The target was a large polyvalent protein-associated domain-containing protein from Bacteroides, possibly a single domain of it: MKKEQIDWQAYRKELLSSLSNERLWSLGCPSGENFHLENIADLEDEIAAIDRGDFDMILEKHEEFPELFDDCLLSDSDFPTTISNNPGEN

The starting binder was a nanobody (VHH): QVQLQESGGGLVQPGGSLRLSCAASGFTASKYKSRWYRQAPGEEREFVAFISSGGSNTNYADSVKGRFTISRDNGKNTLYLQMNSLKPEDTAVYFCVAQYYSRKESWGQGTQVTVSS

A model of the two together, with the target as the first chain:
């Protein structure tokens, strides 16, 4: 998976959604069951990496599971293009 | 795809022991956190035990502390639950769970444990 193929803001949004759920679930857990705290830390680490531009850390971490990014792939419509109906655009 | 298969369940007398195994395929074990859950008839699934991907961090439900031990053999991609001093209330279907990071859980089909005289 190449980092240029990934919509990192869409991925960040998914991480934030997961983080919100893990935080909620952590509040309802007895201390002996609170594995959600490890999940929270993992999610926070990736969000921080996106915010500092360290996308290679995330790709190396998930190198054996690239399908994590399947819903966050950029397409041709995500890039500026010259449309034939609009010739002469810069 | 991650696939999980539990084994080692059965009928045992109170005070007895069983060791459950969960064979995993389709993943590098060092990247997965793992858990055991159980479900008695007519009840919700309940957390039993957790082990970190490296094996150094474990947690247990209060009802099983001191009696159950979770472990893993990353070389064999196998998760274990050693159950000692079994009680009738431990009767349930036991499920292993592997979680890659915080996002994708895979569940086994379950193995029945019955503790009865």
């Amino acid at each position: 998976m190449k980092k240029e193929q990934i919509d990192w803001q869409a991925y960040r949004k998914e991480l934030l959604s997961s983080l919100s759920n893990e935080r909620l679930w952590s509040l309802g857990c007895p201390s002996g069951e609170n594995f959600h705290l490890e999940n929270i830390a993992d999610l926070e680490d990736e969000i921080a990496a996106i915010d500092r531009g360290d996308f290679d850390m995330i790709l190396e971490k998930h190198e054996e599971f690239p399908e994590l990014f399947d819903d966050c792939l950029l397409s041709d419509s995500d890039f500026p293009t010259t449309i034939s109906n609009n010739p002469g655009e810069n | 795809q991650v696939q999980l298969q539990e084994s080692g369940g059965g009928l045992v007398q109170p005070g007895g022991s069983l060791r459950l195994s969960c064979a995993a395929s389709g993943f590098t074990a060092s990247k997965y956190k793992s858990r055991w859950y159980r479900q008695a008839p007519g009840e919700e699934r309940e957390f039993v035990a957790f082990i970190s991907s490296g094996g150094s961090n474990t947690n247990y439900a209060d009802s099983v502390k001191g009696r159950f031990t979770i472990s893993r053999d990353n070389g064999k991609n196998t998760l274990y639950l050693q159950m000692n001093s079994l009680k009738p209330e431990d009767t349930a279907v036991y499920f292993c769970v592997a979680q890659y990071y915080s996002r994708k859980e895979s569940w086994g089909q379950g193995t029945q444990v019955t503790v009865s005289s």

The site on the target was largely helical and rich in acids, including Glu33, Glu38 and Asp42. It also offered hydrophobic side chains such as Phe35, Leu43 and Leu68, and a loop running from Glu63 to Phe65. All structures and outcomes here are model predictions, so experiments might show something different.

Every mutation was made in the incumbent, the best binder so far. Numbering is sequential along each chain and follows no antibody scheme.

## Round 1

Were the binder to take on p.Phe50Thr in CDR2 and p.Arg103Tyr in CDR3, the predicted result would be a loss of binding. Neither the starting design nor the variant could be placed reliably on the target, so there were no contacts to explain the difference.

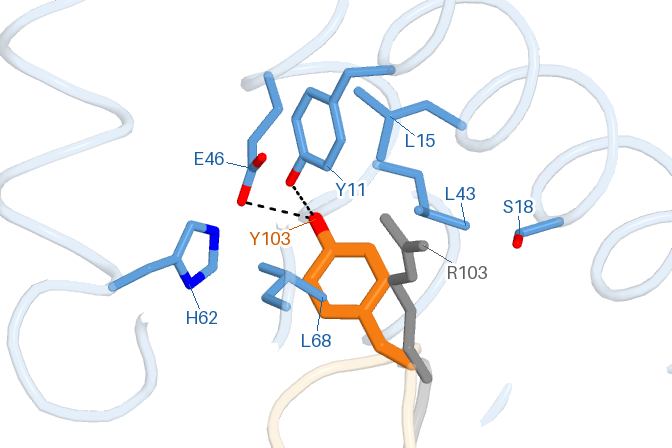
Close-up of p.Arg103Tyr, with the old side chain gray, the new one orange, and target residues including Leu15 and Leu68 blue. Throughout, dashed lines are the polar contacts of just the one model drawn; only those that persist from model to model count as bonds in the text.

## Round 2

With p.Arg103Tyr alone in place, the target was predicted to be engaged worse than by the incumbent. Tyrosine was thus unhelpful in this background even with the binder's Phe50 intact. The binding mode remained uncertain, and the starting design stayed.

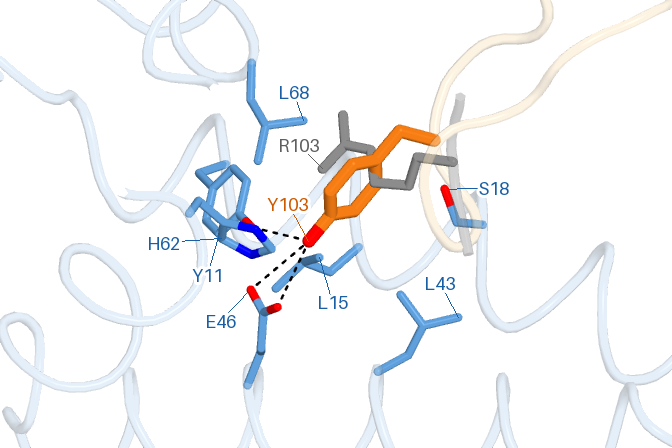
Close-up of p.Arg103Tyr with target Tyr11, Leu15, His62 and Leu68.

## Round 3

Once p.Asn59Met in CDR2 and p.Arg103Phe in CDR3 were introduced, the nanobody became a far tighter binder in the model. A well-defined complex emerged, with Met59 lying against target Glu33, Asn34 and Phe35, and Phe103 against target Leu15 and Leu68. Two nonpolar side chains had plausibly found surfaces to cover, though their shares of the gain could not be separated. Both were carried forward.

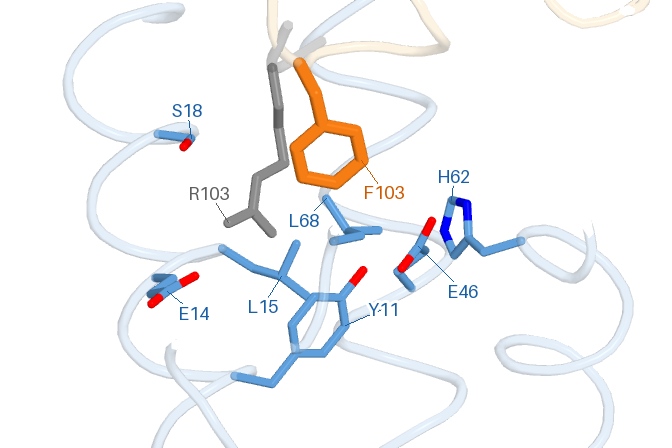
Close-up of p.Arg103Phe with target Leu15, Ser18 and Leu68.

## Round 4

Adding p.Asn57Tyr in CDR2 and p.Ser102Gly in CDR3 brought a large predicted loss of binding, and the complex was no longer well defined. Asn57 had hydrogen-bonded to target Glu38, while Ser102 had bonded to target Asn39 and Asp42 and touched Leu43. Glycine has no hydroxyl to offer and tyrosine is much bulkier than asparagine, so either could have been responsible.

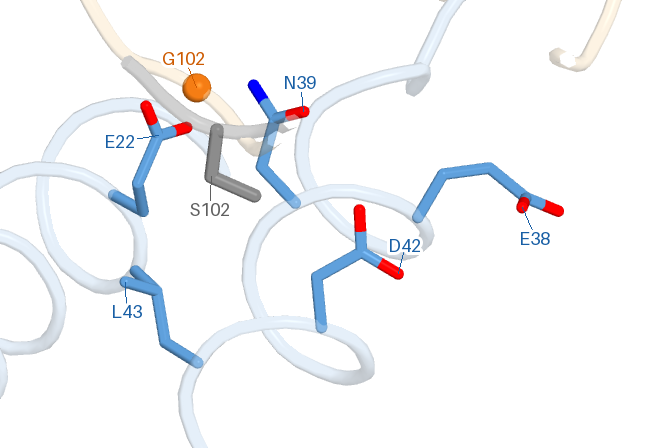
Close-up of p.Ser102Gly, with the variant laid onto the earlier pose, showing target Asn39, Asp42 and Leu43.

## Round 5

With p.Gln99Asn in CDR3, predicted engagement was far worse than the incumbent's, and no reliable placement remained. Gln99 had hydrogen-bonded to target Asn39. Asparagine carries the same amide on a shorter arm, so it may have fallen short or altered how the loop sat.

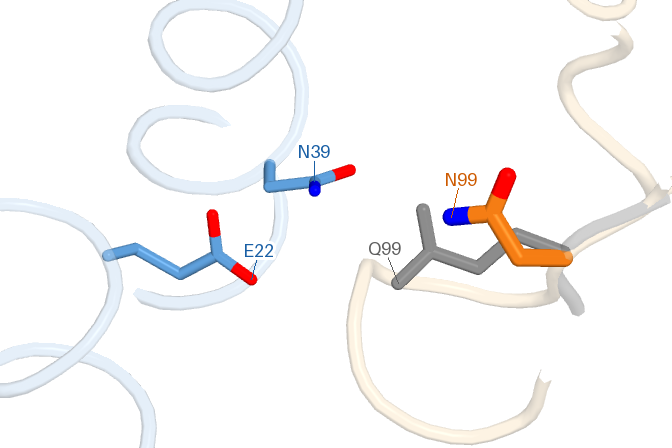
Close-up of p.Gln99Asn, with the variant overlaid on the earlier pose, showing target Glu22 and Asn39.

## Round 6

Once p.Phe50Glu and p.Tyr100Thr were introduced, the nanobody was expected to bind far more weakly, and its position became uncertain. Phe50 had rested on target Phe35 and Glu38. In CDR3, Tyr100 had leaned on target His62 and Phe65, hydrogen-bonding to His62 and the Lys61 backbone. Losing both rings while bringing an acid toward target Glu38 probably accounted for the drop.

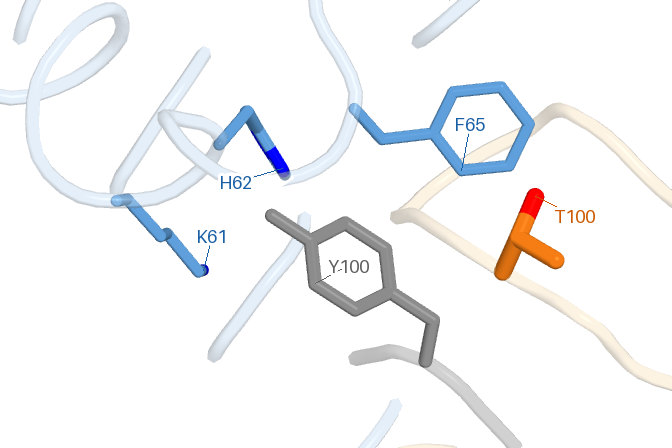
Close-up of p.Tyr100Thr with target Lys61, His62 and Phe65.

## Round 7

Were the binder to take on p.Lys33Glu in CDR1 and p.Met59Asn, the modelled result would be a large loss of binding. Lys33 had formed a salt bridge with target Asp42 and hydrogen bonds to Asn39 and the Glu38 backbone. Reversing its charge likely turned attraction into repulsion, but the methionine covering target Glu33 to Phe35 went at the same time. The variant had no dependable binding mode.

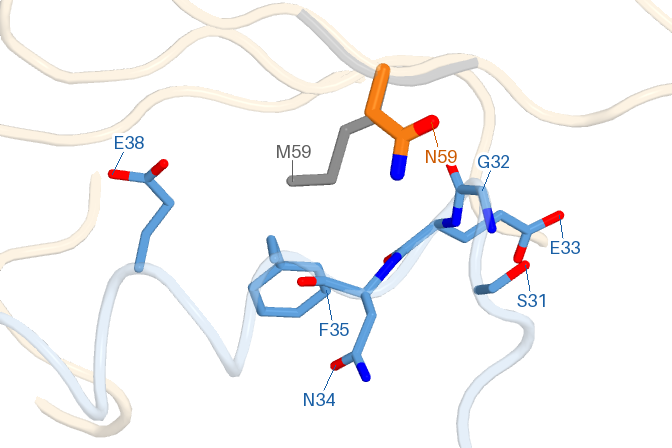
Close-up of p.Met59Asn, with the variant laid onto the earlier pose, showing target Glu33, Asn34 and Phe35.

## Round 8

With p.Asn57Glu in place, the target was engaged far worse in the prediction, and the complex lost definition. Asn57 could donate a hydrogen bond to target Glu38, whereas glutamate normally cannot and would be expected to repel it.

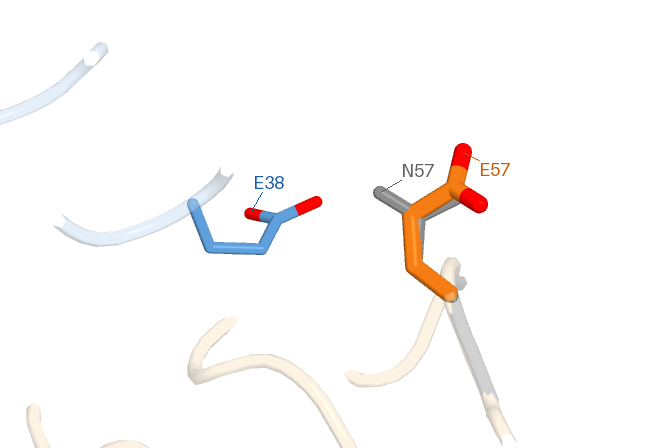
Close-up of p.Asn57Glu, with the variant superposed on the earlier pose, showing target Glu38.

## Round 9

Once p.Tyr100Leu was introduced, the nanobody became a tighter binder by prediction. Leucine kept the contact with target Phe65 but gave up the tyrosine's interactions with Lys61 and His62. The binder's Val2 and Phe27 now also met target Phe65, and its Thr28 backbone bonded to target Glu64. Meanwhile, binder Lys33 let go of target Glu38, and Gln99 lost its bond to target Asn39.

The smaller hydrophobic residue seemingly let the binder close around target Phe65, which outweighed the lost hydrogen bonds. This variant became the incumbent.

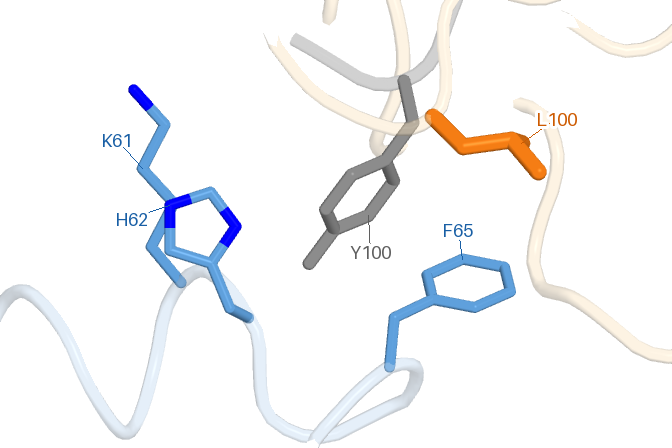
Close-up of p.Tyr100Leu with target Lys61, His62 and Phe65.

## Round 10

Taking on p.Arg35Ser in CDR1 and p.Phe103Met led to a large computed loss of binding, with no trustworthy placement. Arg35 had lain against target Phe35, and Phe103 against target Leu68. Serine was probably too short to replace the first contact, and flexible methionine may have been a poor substitute for the ring. Neither was tested alone.

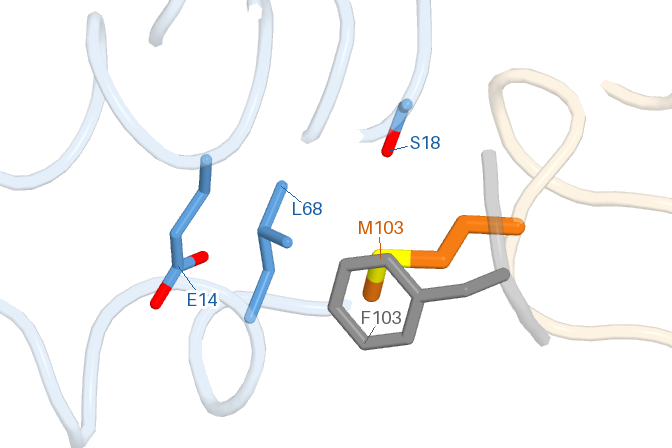
Close-up of p.Phe103Met, with the variant laid onto the earlier pose, showing target Glu14, Ser18 and Leu68.

## Round 11

With p.Tyr32Glu in CDR1 and p.Tyr101His in CDR3, the target was predicted to be engaged far worse than by the incumbent. Tyr32 had hydrogen-bonded to target Glu64 and touched Phe65; glutamate did neither and set a negative charge beside Glu64. His101 gave up the tyrosine's contact with target Phe65 but kept Leu68 and bonded to Tyr11, Glu46 and His62. Charge repulsion and the loss of both rings from target Phe65 were the likely costs.

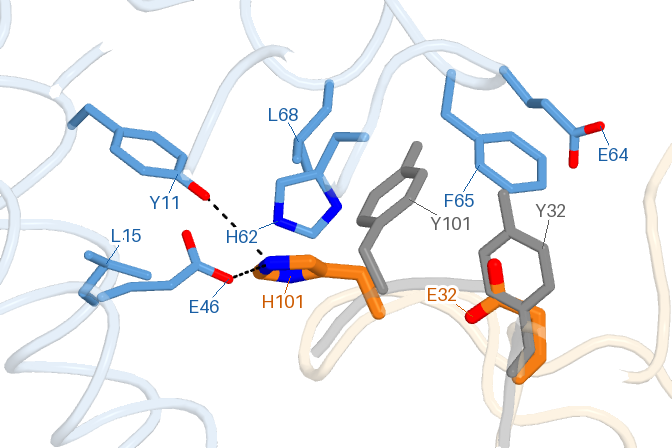
Close-up of p.Tyr101His and p.Tyr32Glu with target Tyr11, Glu46, His62, Glu64 and Phe65.

## Round 12

Once p.Lys33Arg and the CDR2 mutation p.Ser52Arg were introduced, the nanobody became a far weaker binder in the model. Arg33 preserved the lysine's bonds to target Asn39 and Asp42, and Arg52 formed a salt bridge with target Glu38, which serine had only grazed. However, binder Asn57 lost its bond to target Glu38, and Ser102 lost one to target Ser18. Crowding by the two arginines was possible, but the contacts did not readily explain so large a drop.

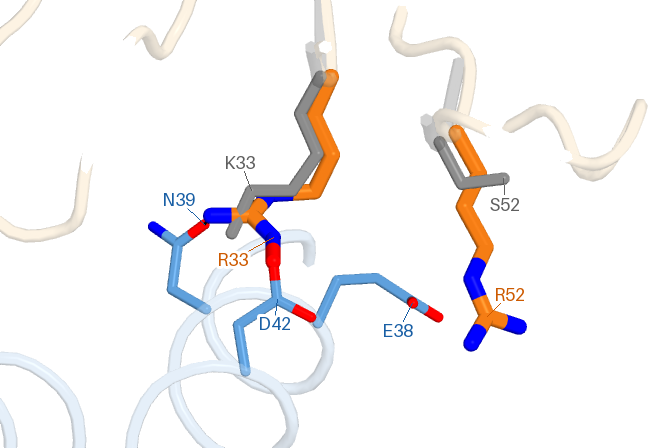
Close-up of p.Lys33Arg and p.Ser52Arg with target Glu38, Asn39 and Asp42.

## Round 13

Were the binder to take on p.Met59Arg and p.Tyr101His, the predicted result would be an improvement in binding. Arg59 covered the same target residues as methionine, extended to Gly32 and Glu38, and added a salt bridge with Glu38 and hydrogen bonds to the Ser31 and Asn34 backbone. His101 left target Phe65 to sit against Tyr11, His62 and Leu68, bonding to Tyr11. Nearby, binder Ser102 gained contact with target Leu43, and Lys104 with target Leu68.

Arginine's long stem and charged tip appeared well suited to this acidic pocket, although the gain belonged to the pair. Both mutations entered the incumbent.

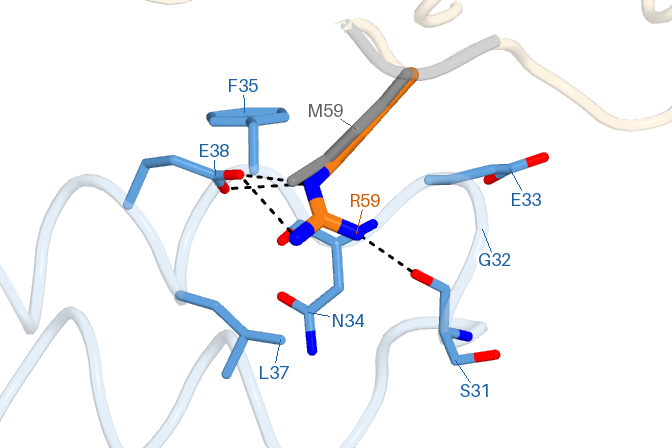
Close-up of p.Met59Arg with target Ser31, Gly32, Glu33, Asn34, Phe35 and Glu38.

## Round 14

With p.Lys31Arg in CDR1 and p.Leu100Tyr in place, modelled engagement was far worse than the incumbent's. Arg31 kept the lysine's salt bridge with target Glu63 and added bonds to the Glu60 and Lys61 backbone. Tyr100 still touched target Phe65, and binder Gln99 regained its bond to target Asn39. These contacts did not explain the decline, though it agreed with the preference for leucine in round 9.

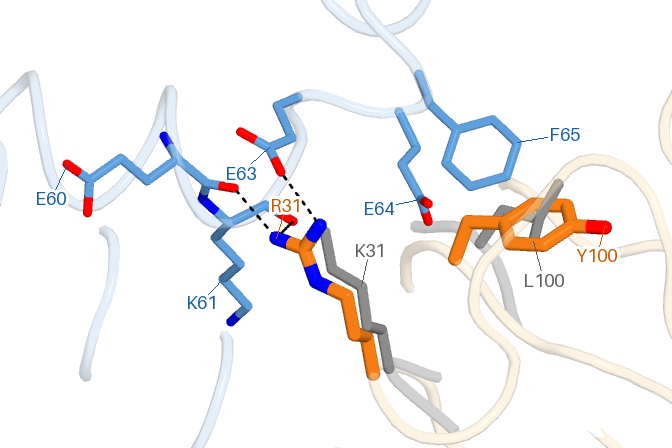
Close-up of p.Lys31Arg and p.Leu100Tyr with target Glu60, Lys61, Glu63 and Phe65.

## Round 15

Once p.Arg59Asn was introduced, the nanobody was expected to be a far weaker binder. Asparagine only brushed target Gly32, Asn34 and Phe35, without the arginine's salt bridge or backbone bonds. The binder's Asp62 also lost its backbone bond to target Glu33, though it escaped that residue's like charge. This single change suggested that a short, neutral side chain could not fill the arginine's role.

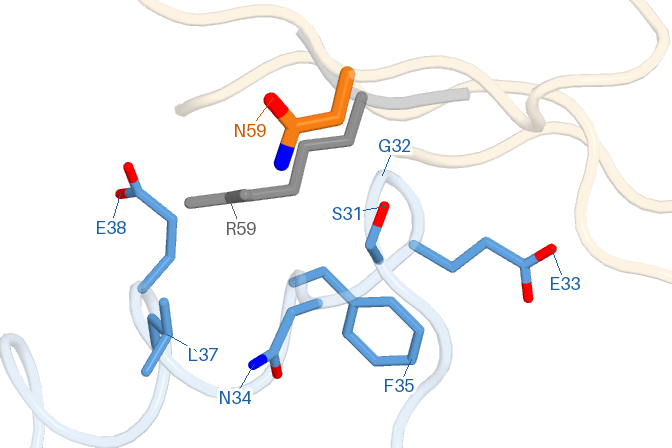
Close-up of p.Arg59Asn with target Gly32, Asn34, Phe35 and Glu38.

## Round 16

Adding p.Lys33Tyr and p.Ser102Asn produced a large predicted loss of binding, and the nanobody shifted on the target. Tyr33 lay against target Leu68, having abandoned the lysine's bonds to Asn39 and Asp42. Asn102 made only glancing contacts, where serine had bonded to target Ser18 and fitted against Leu43. Binder Lys104 also left target Leu68. Either mutation may have removed an anchor that held the binder in register.

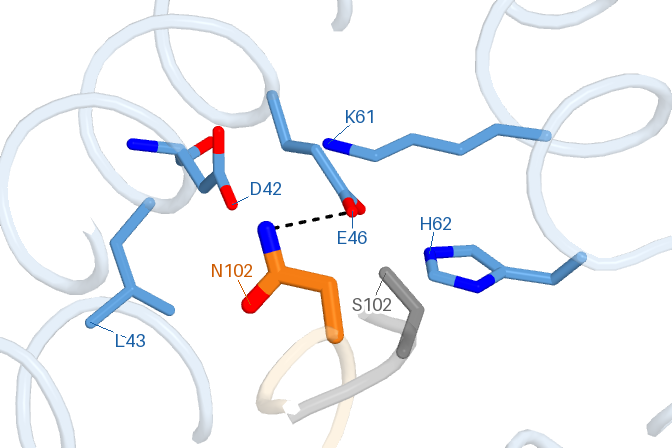
Close-up of p.Ser102Asn, with the old binder laid onto the new pose, showing target Asp42, Leu43, Glu46, Lys61 and His62.

## Round 17

With p.Arg59Ile in place, the target was predicted to be engaged far worse than by the incumbent. Isoleucine touched target Glu33 and Phe35 but offered no salt bridge or side-chain hydrogen bonds, and binder Ser102 lost its bond to target Ser18. Hydrophobic contact from a shorter, branched residue apparently could not replace arginine's reach and charge.

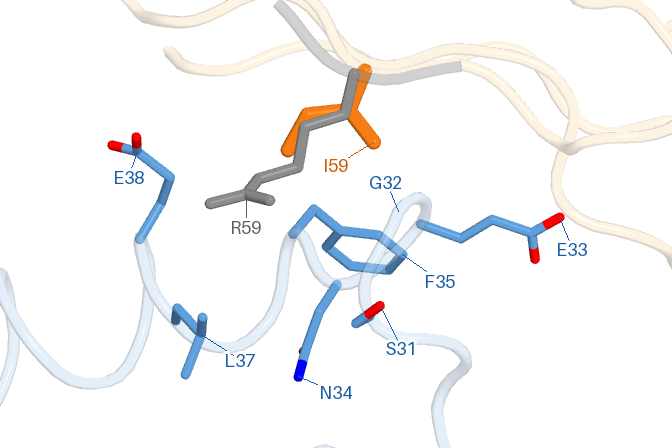
Close-up of p.Arg59Ile with target Glu33, Asn34, Phe35 and Glu38.

## The final design

The best design was that of round 13, which carried p.Asn59Arg, p.Tyr100Leu, p.Tyr101His and p.Arg103Phe relative to the start. It was predicted to bind far better than the starting nanobody, through a well-defined interface.

Its sequence was: QVQLQESGGGLVQPGGSLRLSCAASGFTASKYKSRWYRQAPGEEREFVAFISSGGSNTRYADSVKGRFTISRDNGKNTLYLQMNSLKPEDTAVYFCVAQLHSFKESWGQGTQVTVSS

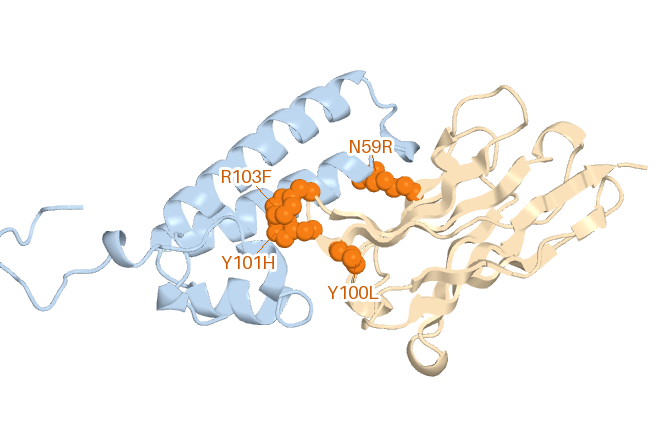
The whole final complex, with the target pale blue, the binder pale orange, and side chains that differ from the start as orange spheres.

## What the target wants

The predictions favored a long, positively charged side chain at binder position 59, able to lie along target Gly32 to Phe35 and pair with Glu38. Arginine far outdid asparagine and isoleucine. Binder Phe47, Phe50 and Arg35 completed the cover of target Phe35, while Asn57 bonded to target Glu38. Lysines at binder positions 31 and 33 paired with target Glu63 and Asp42.

Around target Phe65, the model preferred leucine to tyrosine at binder position 100, joined by Val2, Phe27 and Tyr32. The best design also had His101 against target Tyr11 and a small hydroxyl, Ser102, between target Ser18 and Leu43, although neither was tested alone. Phe103 arrived with the first large gain, but made no clear contact in the final complex.

The predictions argued against acids at binder positions 32, 33, 50 and 57, of which only the last was tried in isolation, and against shortening Gln99. Nor were extra arginines or hydrogen bonds a dependable route: the model favored positive charge where it fitted, together with close hydrophobic cover of target Phe35 and Phe65.